Scientist: The target is a gamma-glutamylcyclotransferase family protein from a Planctomycetota bacterium: MNPNDPLLLFVYGTLKRGERNHPLLMDEKYLGDTGTSPDYLLVDLGPYPGMVEKPLEGFSVQGELFEIPYKLIIELDKIEDAPFLFNLELITLADGSKAFSYLYKQSIEGGRILSEGVWQS

The starting design is a 67-residue minibinder: MEIFEFKLAFNKKLAKKGEPKLTKEEKELHEKFMKLFEEYMENGEEGEEKFKKDPVYQAAEEFLKER

Here is the predicted structure of the unmutated complex.
């Protein structure tokens, strides 16, 4: 794996176009809007959302797909406080294909489930 | 195991265990591993053999194996 090889990143929160951390992706290729398979929950945690796995009992989370170089993960991990606050993991998109996304790794207790699968600030 | 795949597995195990439950040694291992991984990403394929021979990588392998 070369540092400049592409990977697919699915974003649903502060990295989306128009959100506060999107400048980290400004030079990267926006591939379009898409959603996850119905195996996730989107939770409003206040200053940011979190996506967690909910196999077979979740819903589709809506977001944006980017093509980024592998080396960008170094910076993104720092911003997401990986692996403890968020962690980069492989997820399933609605069409059955795979992409990487930062999943929330802390308790969602007290958070508000976003039943429409959409977060914006 | 490919190095990026290894990084993903290592970090996933750390996330599952959770930061408050990590020993001081495990926290230090994570910090050192991410520094080593960043150096690997800066050097590309030419650094792969050196990366895998580093004691930090070997300690991370042992941590991952203990599951």
């Amino acid at each position: 794996m070369n540092p400049n090889d592409p990977l697919l990143l699915f974003v649903y929160g502060t990295l989306k176009r128009g959100e506060r951390n999107h400048p980290l992706l400004m030079d990267e290729k926006y591939l379009g809007d898409t959603g996850t398979s119905p195996d996730y929950l989107l939770v409003d945690l206040g200053p940011y959302p979190g996506m967690v796995e909910k196999p077979l009992e979740g819903f589709s989370v809506q977001g944006e797909l980017f093509e980024i170089p592998y080396k960008l993960i170094i910076e993104l991990d720092k911003i997401e406080d990986a692996p403890f606050l968020f962690n980069l993991e492989l997820i399933t998109l609605a069409d059955g294909s795979k992409a990487f996304s930062y999943l929330y790794k802390q308790s969602i207790e007290g958070g508000r489930i976003l039943s429409e699968g959409v977060w914006q600030s | 195991m490919e190095i990026f795949e290894f990084k993903l597995a290592f970090n996933k195990k750390l996330a599952k265990k959770g930061e408050p439950k990590l020993t001081k040694e495990e926290k230090e291992l994570h910090e050192k591993f991410m520094k080593l991984f960043e150096e690997y990403m800066e050097n590309g394929e030419e650094g792969e053999e050196k990366f895998k021979k580093d004691p930090v990588y070997q300690a991370a392998e042992e941590f991952l194996k203990e599951r």

How does it sit?

Colleague: All structures and outcomes here are computed, with no experimental measurements behind them. The binder's first helix runs from a hydrophobic patch around target Leu88 and Phe100 to the target's Pro83–Phe84 loop. Its second helix lies against the target helix bearing Tyr70, Ile74 and Lys78.

Scientist: Take the binder swaps Phe4Tyr/Phe37Asp/Met41Phe. Phe4, in the first helix, touches target Met1, Leu7, Tyr70, Ile73, Leu88 and Phe100. In the second, Phe37 meets target Ile74, and Met41 meets Pro3, Tyr70, Lys71 and Ile74.

Colleague: The modelled interface deteriorates sharply. Phe41 keeps methionine's partners, but Tyr4 loses target Leu7, Ile73 and Leu88, and Asp37 only grazes the surface. A hydroxyl and a carboxylate probably suit these greasy sites poorly.

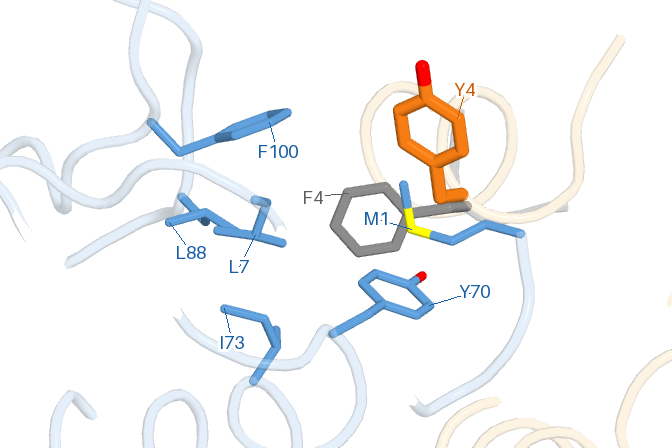
Phe4Tyr near target Tyr70, Leu88 and Phe100, with the old side chain gray, the new one orange and target residues blue. In every panel, a dashed line is a polar contact in that particular model; only those that persist from model to model count as bonds in the text.

Scientist: What about Leu22Arg/His30Leu/Met41Leu? Leu22, in a loop, rests on target Phe84, His30 in the second helix on Pro83, and Met41 on the target helix.

Colleague: That candidate ranks lower. Arg22 keeps target Phe84 and Leu30 gains it, but Leu41 loses Tyr70 and Lys71. Branched leucine may lack methionine's reach, though the swaps can't be judged separately.

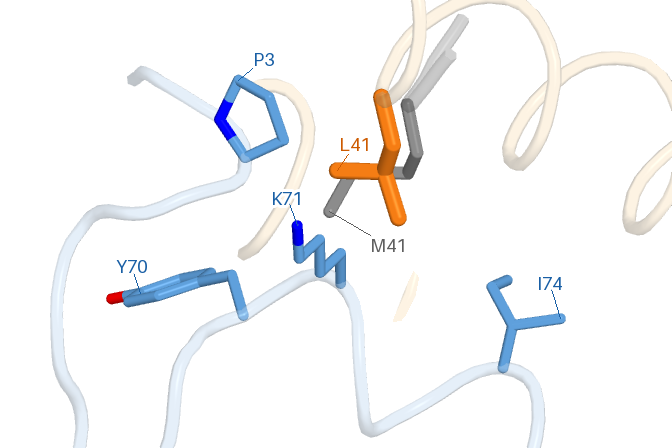
Met41Leu beside target Pro3, Tyr70, Lys71 and Ile74.

Scientist: And Glu19Asp, in the binder loop against target Phe84?

Colleague: The ranking barely moves, so the starting design stays. Asp19 still touches that ring, suggesting either acid's length will do.

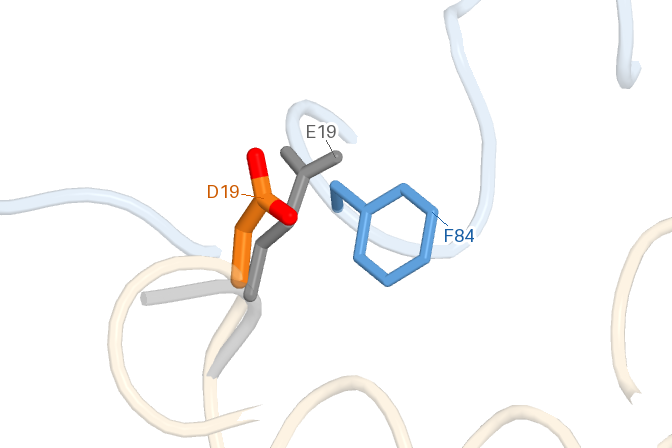
Glu19Asp next to target Phe84.

Scientist: Leu14, in the first helix, covers target Pro83 and Phe84. How does Leu14Trp fare?

Colleague: It ranks lower. Trp14 has the same partners, but binder Leu22 loses target Phe84, perhaps crowded out by the bulky indole.

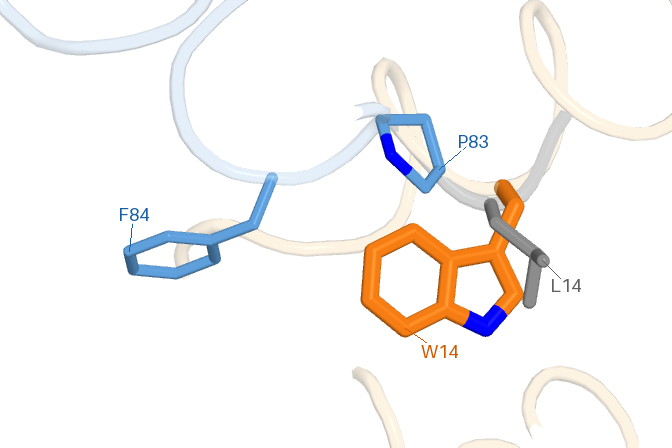
Leu14Trp at target Pro83 and Phe84.

Scientist: Asn11, on that same helix, touches target Pro83. What does Asn11Gln do?

Colleague: The modelled interface improves, making this the best design so far. Gln11 keeps target Pro83 and hydrogen-bonds to Asp77. The extra methylene probably brings the amide within reach, though that bond's worth is uncertain.

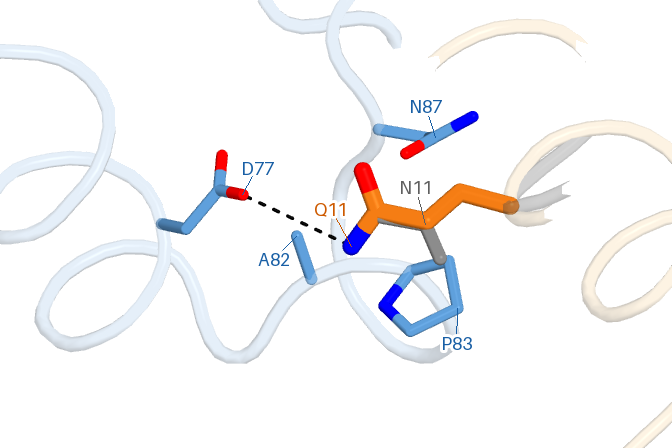
Asn11Gln among target Asp77, Ala82, Pro83 and Asn87.

Scientist: Now Glu2Asn, at the start of the first helix, where glutamate just brushes target Met1?

Colleague: It comes out level and isn't kept. Asn2 has no lasting contact, and there was apparently little to lose.

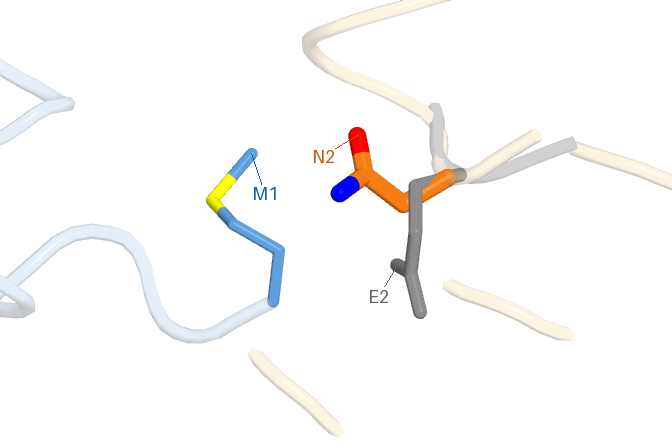
Glu2Asn near target Met1.

Scientist: Consider Gln11Asn/Glu48Asp/Val56Ile. Gln11 bonds to target Asp77, while Glu48 and Val56, in the third and fourth helices, have no steady partner.

Colleague: The modelled interface deteriorates. Asn11 keeps target Pro83 but loses Asp77, Asp48 grazes target Met1, and Ile56 stays out of contact. The missing bond may contribute, but it isn't isolated here.

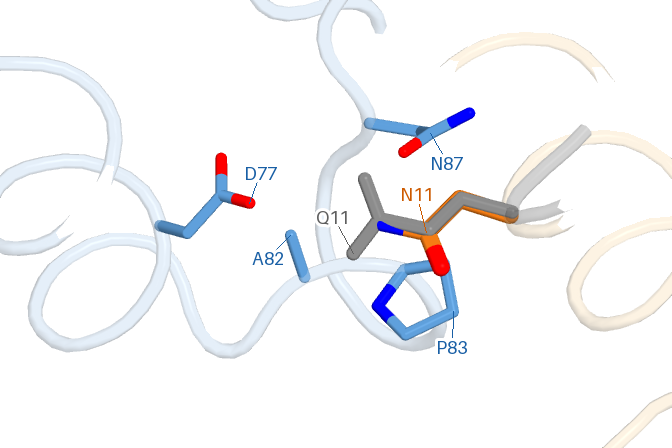
Gln11Asn with target Asp77, Pro83 and Asn87.

Scientist: How about Leu8Val/Met34Ala/Glu66Gln? Leu8, in the first helix, touches target Leu88 and Phe100. Met34, in the second, skims Asp77, and Glu66 in the tail has no partner.

Colleague: This ranks higher, and all three swaps carry forward. Val8 keeps only target Phe100, and neither Ala34 nor Gln66 holds a contact. However, binder Gln11 gains a hydrogen bond to target Asn87, and binder Lys12 settles against Glu89. A subtle repositioning might be responsible.

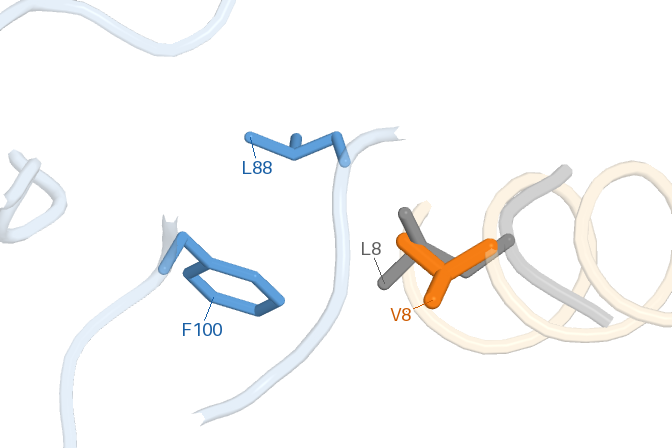
Leu8Val facing target Leu88 and Phe100.

Scientist: And Gln11Asn alone, now that glutamine bonds to target Asp77 and Asn87?

Colleague: It ranks about the same, and Gln11 stays. Asn11 loses both bonds and keeps target Pro83, while binder Glu45 picks up the backbone of target Met1. That may compensate, but glutamine's advantage seems to depend on its surroundings.

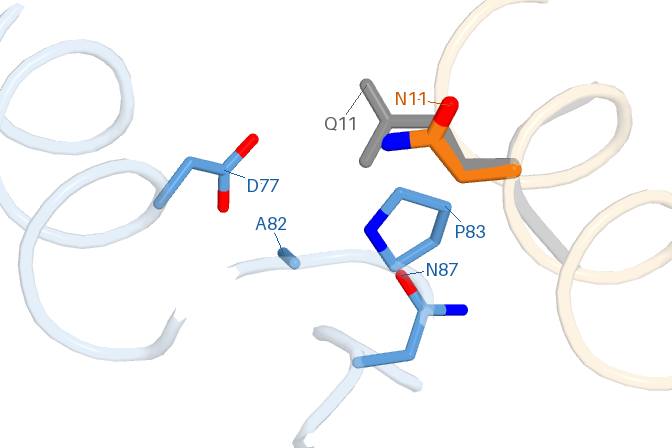
Gln11Asn beside target Asp77, Pro83 and Asn87.

Scientist: Next is Phe4Tyr/Leu14Gln/Glu38Leu. Phe4 fills the hydrophobic patch and Leu14 touches target Pro83. Glu38, in the second helix, lies on target Ile74 and forms a salt bridge with Lys78.

Colleague: This ranks far lower, with no reliable placement of the binder, so new contacts can't be read. Making two hydrophobic contacts more polar while removing a charge pair is plausibly too much together.

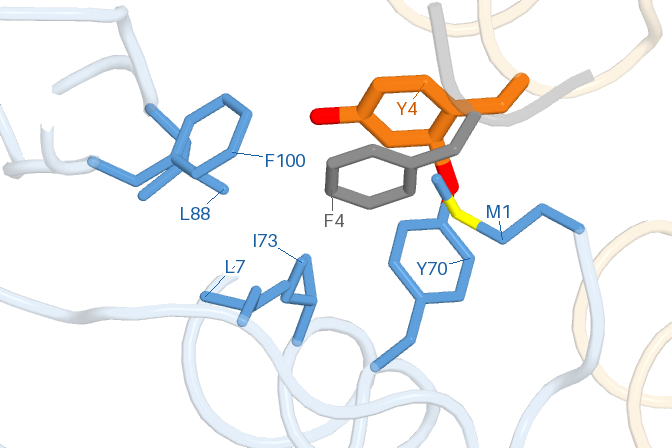
Phe4Tyr with target Leu7, Tyr70, Ile73, Leu88 and Phe100.

Scientist: What of Val8Leu/Leu36Arg/Glu48Asp? Val8 touches target Phe100, Leu36 in the second helix has no partner, and Glu48 grazes target Met1.

Colleague: The modelled interface improves, and this becomes the best design so far. Leu8 regains target Leu88, Asp48 hydrogen-bonds to the backbone of target Met1, and Arg36 makes no steady contact. Binder Lys12 also pairs with target Glu89. Fuller packing and these polar links may help, but valine at 8 and Asp48 have each appeared with the opposite fortune, so no swap earns sole credit.

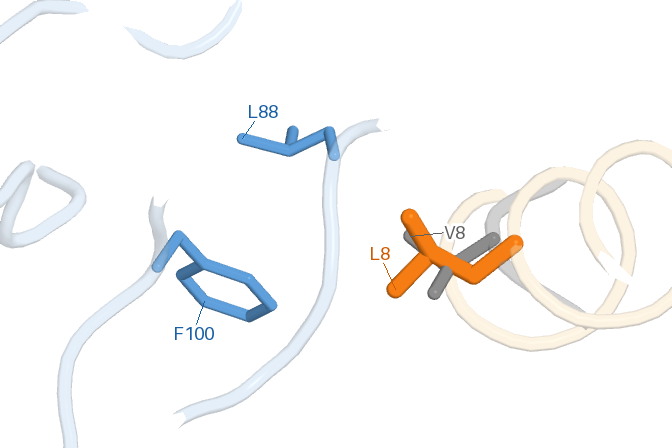
Val8Leu facing target Leu88 and Phe100.

Scientist: Then Leu22Glu/Met41Ile/Glu45Lys? Leu22 rests on target Phe84, and Met41 spans Tyr70, Lys71, Ile73 and Ile74. Glu45, in the third helix, skims target Met1 and Asn2.

Colleague: The ranking falls steeply. Glu22 still meets target Phe84 and Lys45 grazes Met1, but Ile41 touches only Pro3 and Ile74. Binder Phe4 and Leu8 both lose target Leu88. As with leucine, branching at 41 may cost coverage.

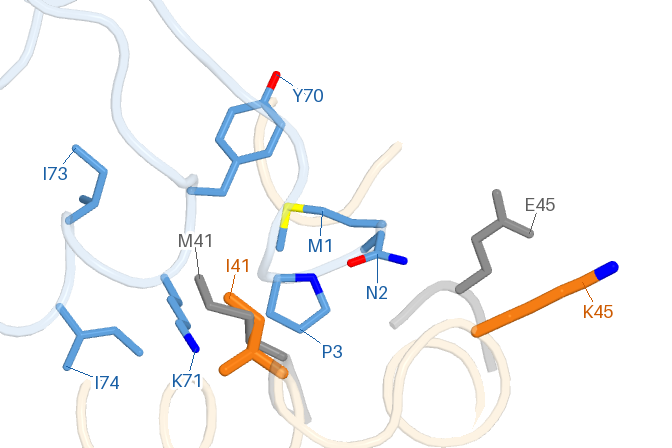
Met41Ile and Glu45Lys near target Met1, Pro3, Tyr70 and Ile74.

Scientist: What happens with Leu14Val/Glu38Ala/Glu45Met? Leu14 touches target Pro83, Glu38 pairs with Lys78, and Glu45 skims the target's N-terminus.

Colleague: It ranks lower. Val14 adds target Phe84, and Met45 lies against target Met1, Asn2 and Pro3. But Ala38 cannot form the salt bridge, and binder Phe4 loses target Met1, Leu7 and Leu88. Peripheral gains apparently don't repay those losses.

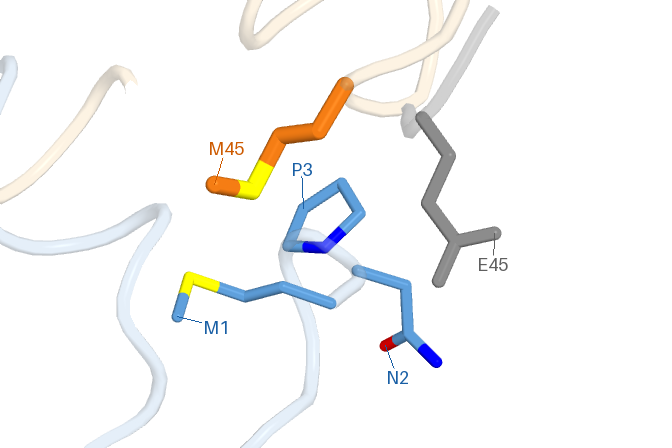
Glu45Met by target Met1, Asn2 and Pro3, with the old binder laid onto the new pose.

Scientist: And Glu19Asp/Phe37Ile/Asp48Phe? Glu19 touches target Phe84, Phe37 covers Tyr70, Ile73 and Ile74, and Asp48 bonds to the target's Met1 backbone.

Colleague: The modelled interface deteriorates badly. Asp19 keeps its partner, Ile37 barely reaches the target helix, and Phe48 trades the hydrogen bond for contact with target Met1, Pro3 and Tyr70. Since Glu19Asp was neutral alone, suspicion falls on the other two.

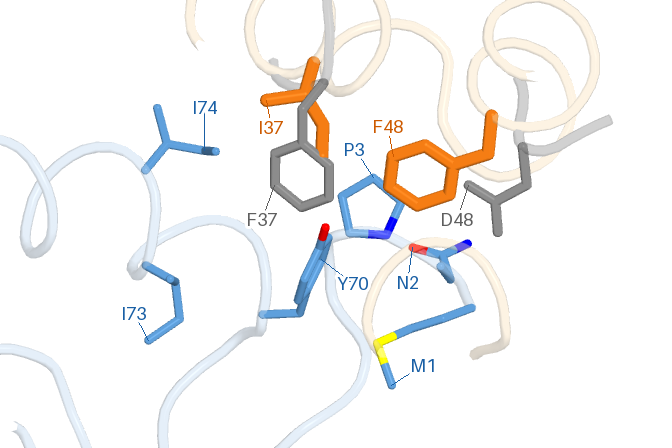
Asp48Phe and Phe37Ile near target Met1, Pro3, Tyr70 and Ile74.

Scientist: Take Lys12Asn/Ala15Asp/Leu22Trp. In the first helix, Lys12 pairs with target Glu89, and Ala15 touches Pro83 and Lys105. Leu22 sits on target Phe84.

Colleague: That candidate ranks much lower. Trp22 keeps target Phe84, but Asn12 loses the salt bridge. Asp15 gains one with target Lys105, yet leaves Pro83 and sits near Glu89. Removing a positive charge and adding a negative one beside that glutamate is probably unfavorable.

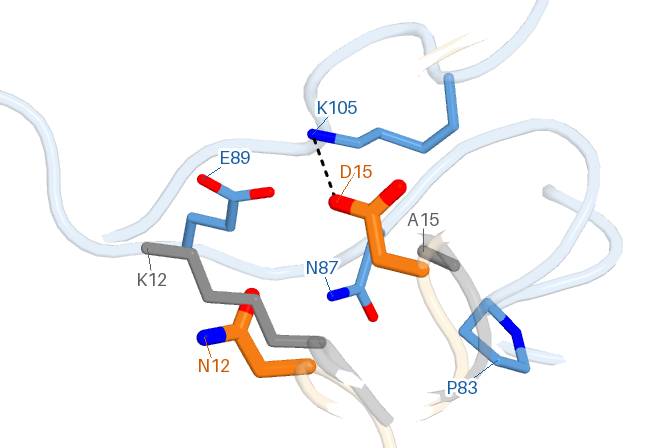
Ala15Asp and Lys12Asn among target Pro83, Asn87, Glu89 and Lys105.

Scientist: How does Lys7Tyr/Lys50Glu/Ala60Val do? Lys7, in the first helix, touches target Ile73 and pairs with Asp77. The others, in the third and fourth helices, have no steady partners.

Colleague: The modelled interface deteriorates. Tyr7 hydrogen-bonds to target Asp77 but leaves Ile73, binder Lys12 loses target Glu89, and Glu50 and Val60 stay out of contact. Lysine likely fits better by offering both a greasy stem and a charged tip.

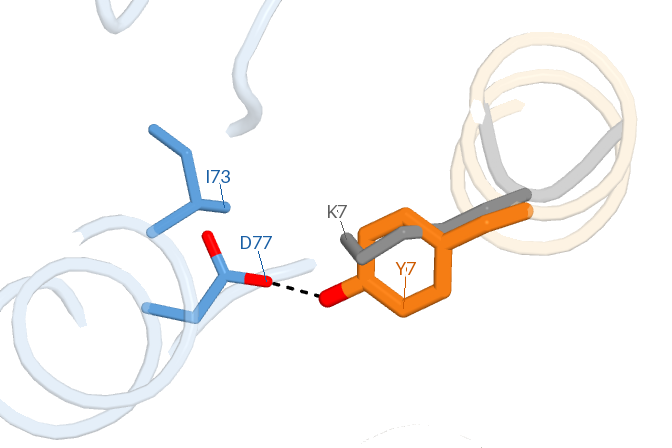
Lys7Tyr beside target Ile73 and Asp77.

Scientist: What about Leu22Arg/Phe37Trp/Glu38Arg? Leu22 meets target Phe84, Phe37 covers the target helix, and Glu38 pairs with Lys78.

Colleague: It drops far down the ranking. Arg22 keeps target Phe84, Trp37 exchanges Tyr70 and Ile73 for Met1, and Arg38 puts positive charge near Lys78. Repulsion and a poorly fitting ring could both contribute.

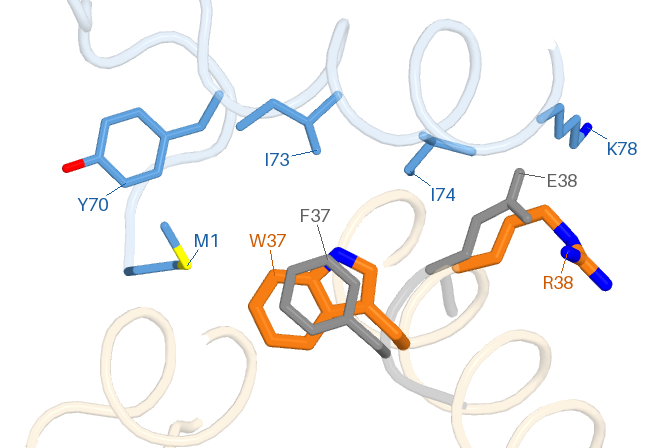
Phe37Trp and Glu38Arg near target Tyr70, Ile73, Ile74 and Lys78.

Scientist: And Leu14Lys/Phe37Met/Asp48Glu, where the old residues hold target Pro83, the Tyr70 helix and the Met1 backbone, respectively?

Colleague: The modelled interface deteriorates severely. The binder shifts, and none of the new side chains keeps a steady contact. Disturbing several separate footholds at once may let it slide.

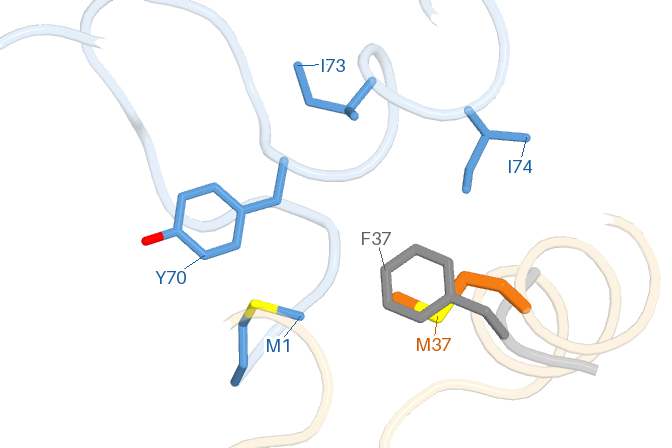
Phe37Met with target Met1, Tyr70, Ile73 and Ile74.

Scientist: The binder's own Met1 touches the target's Met1. What does Met1Glu do?

Colleague: It ranks lower. Glu1 keeps that contact and adds a hydrogen bond to the target's backbone there, but binder Phe37 loses target Tyr70 and Ile73, and binder Lys7 loses Ile73. Engaging the terminus may come at the expense of central packing.

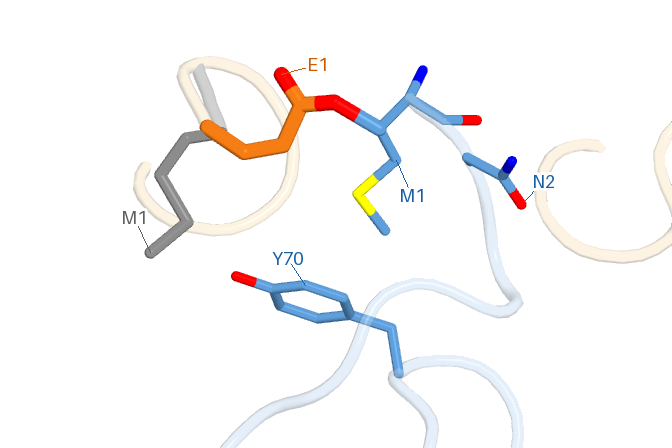
Met1Glu near target Met1, Asn2 and Tyr70.

Scientist: Which design is best overall?

Colleague: The one carrying Asn11Gln/Met34Ala/Leu36Arg/Glu48Asp/Glu66Gln, with Leu8 restored. It ranks far above the start, and its interface is predicted with confidence.

Its sequence is: MEIFEFKLAFQKKLAKKGEPKLTKEEKELHEKFAKRFEEYMENGEEGDEKFKKDPVYQAAEEFLKQR

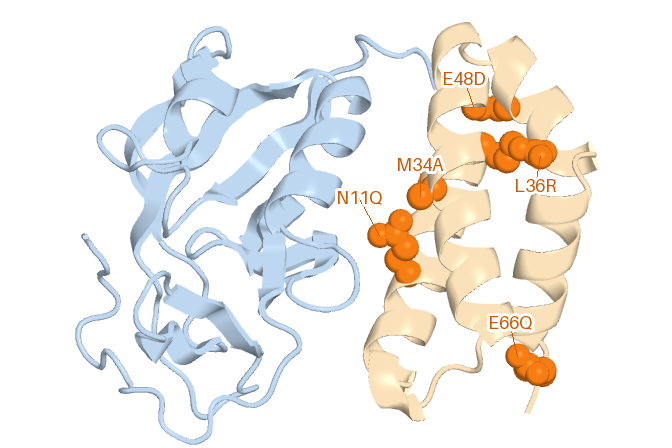
The whole final complex, with the target pale blue, the binder pale orange and side chains that differ from the start as orange spheres.

Scientist: So what does this target want from a binder?

Colleague: The predictions favor a hydrophobic center: binder Phe4 and Leu8 against target Leu88 and Phe100, with Phe37 and flexible Met41 over Tyr70, Ile73 and Ile74. Modest nonpolar side chains at binder positions 14, 15 and 22 cover the target's Pro83–Phe84 loop.

Around these, they favor complementary charges: binder Lys7, Lys12 and Glu38 facing target Asp77, Glu89 and Lys78. Binder Gln11 and Asp48 add hydrogen bonds whose value seems to depend on context, while positions 2 and 19 tolerate conservative swaps.

They disfavor tryptophan at 14 and, though the evidence comes from combined swaps, tyrosine at 4, replacing Phe37, branching at 41, and like charges near target Lys78 or Glu89. Avoid buying contacts at the target's N-terminus at the cost of the hydrophobic center.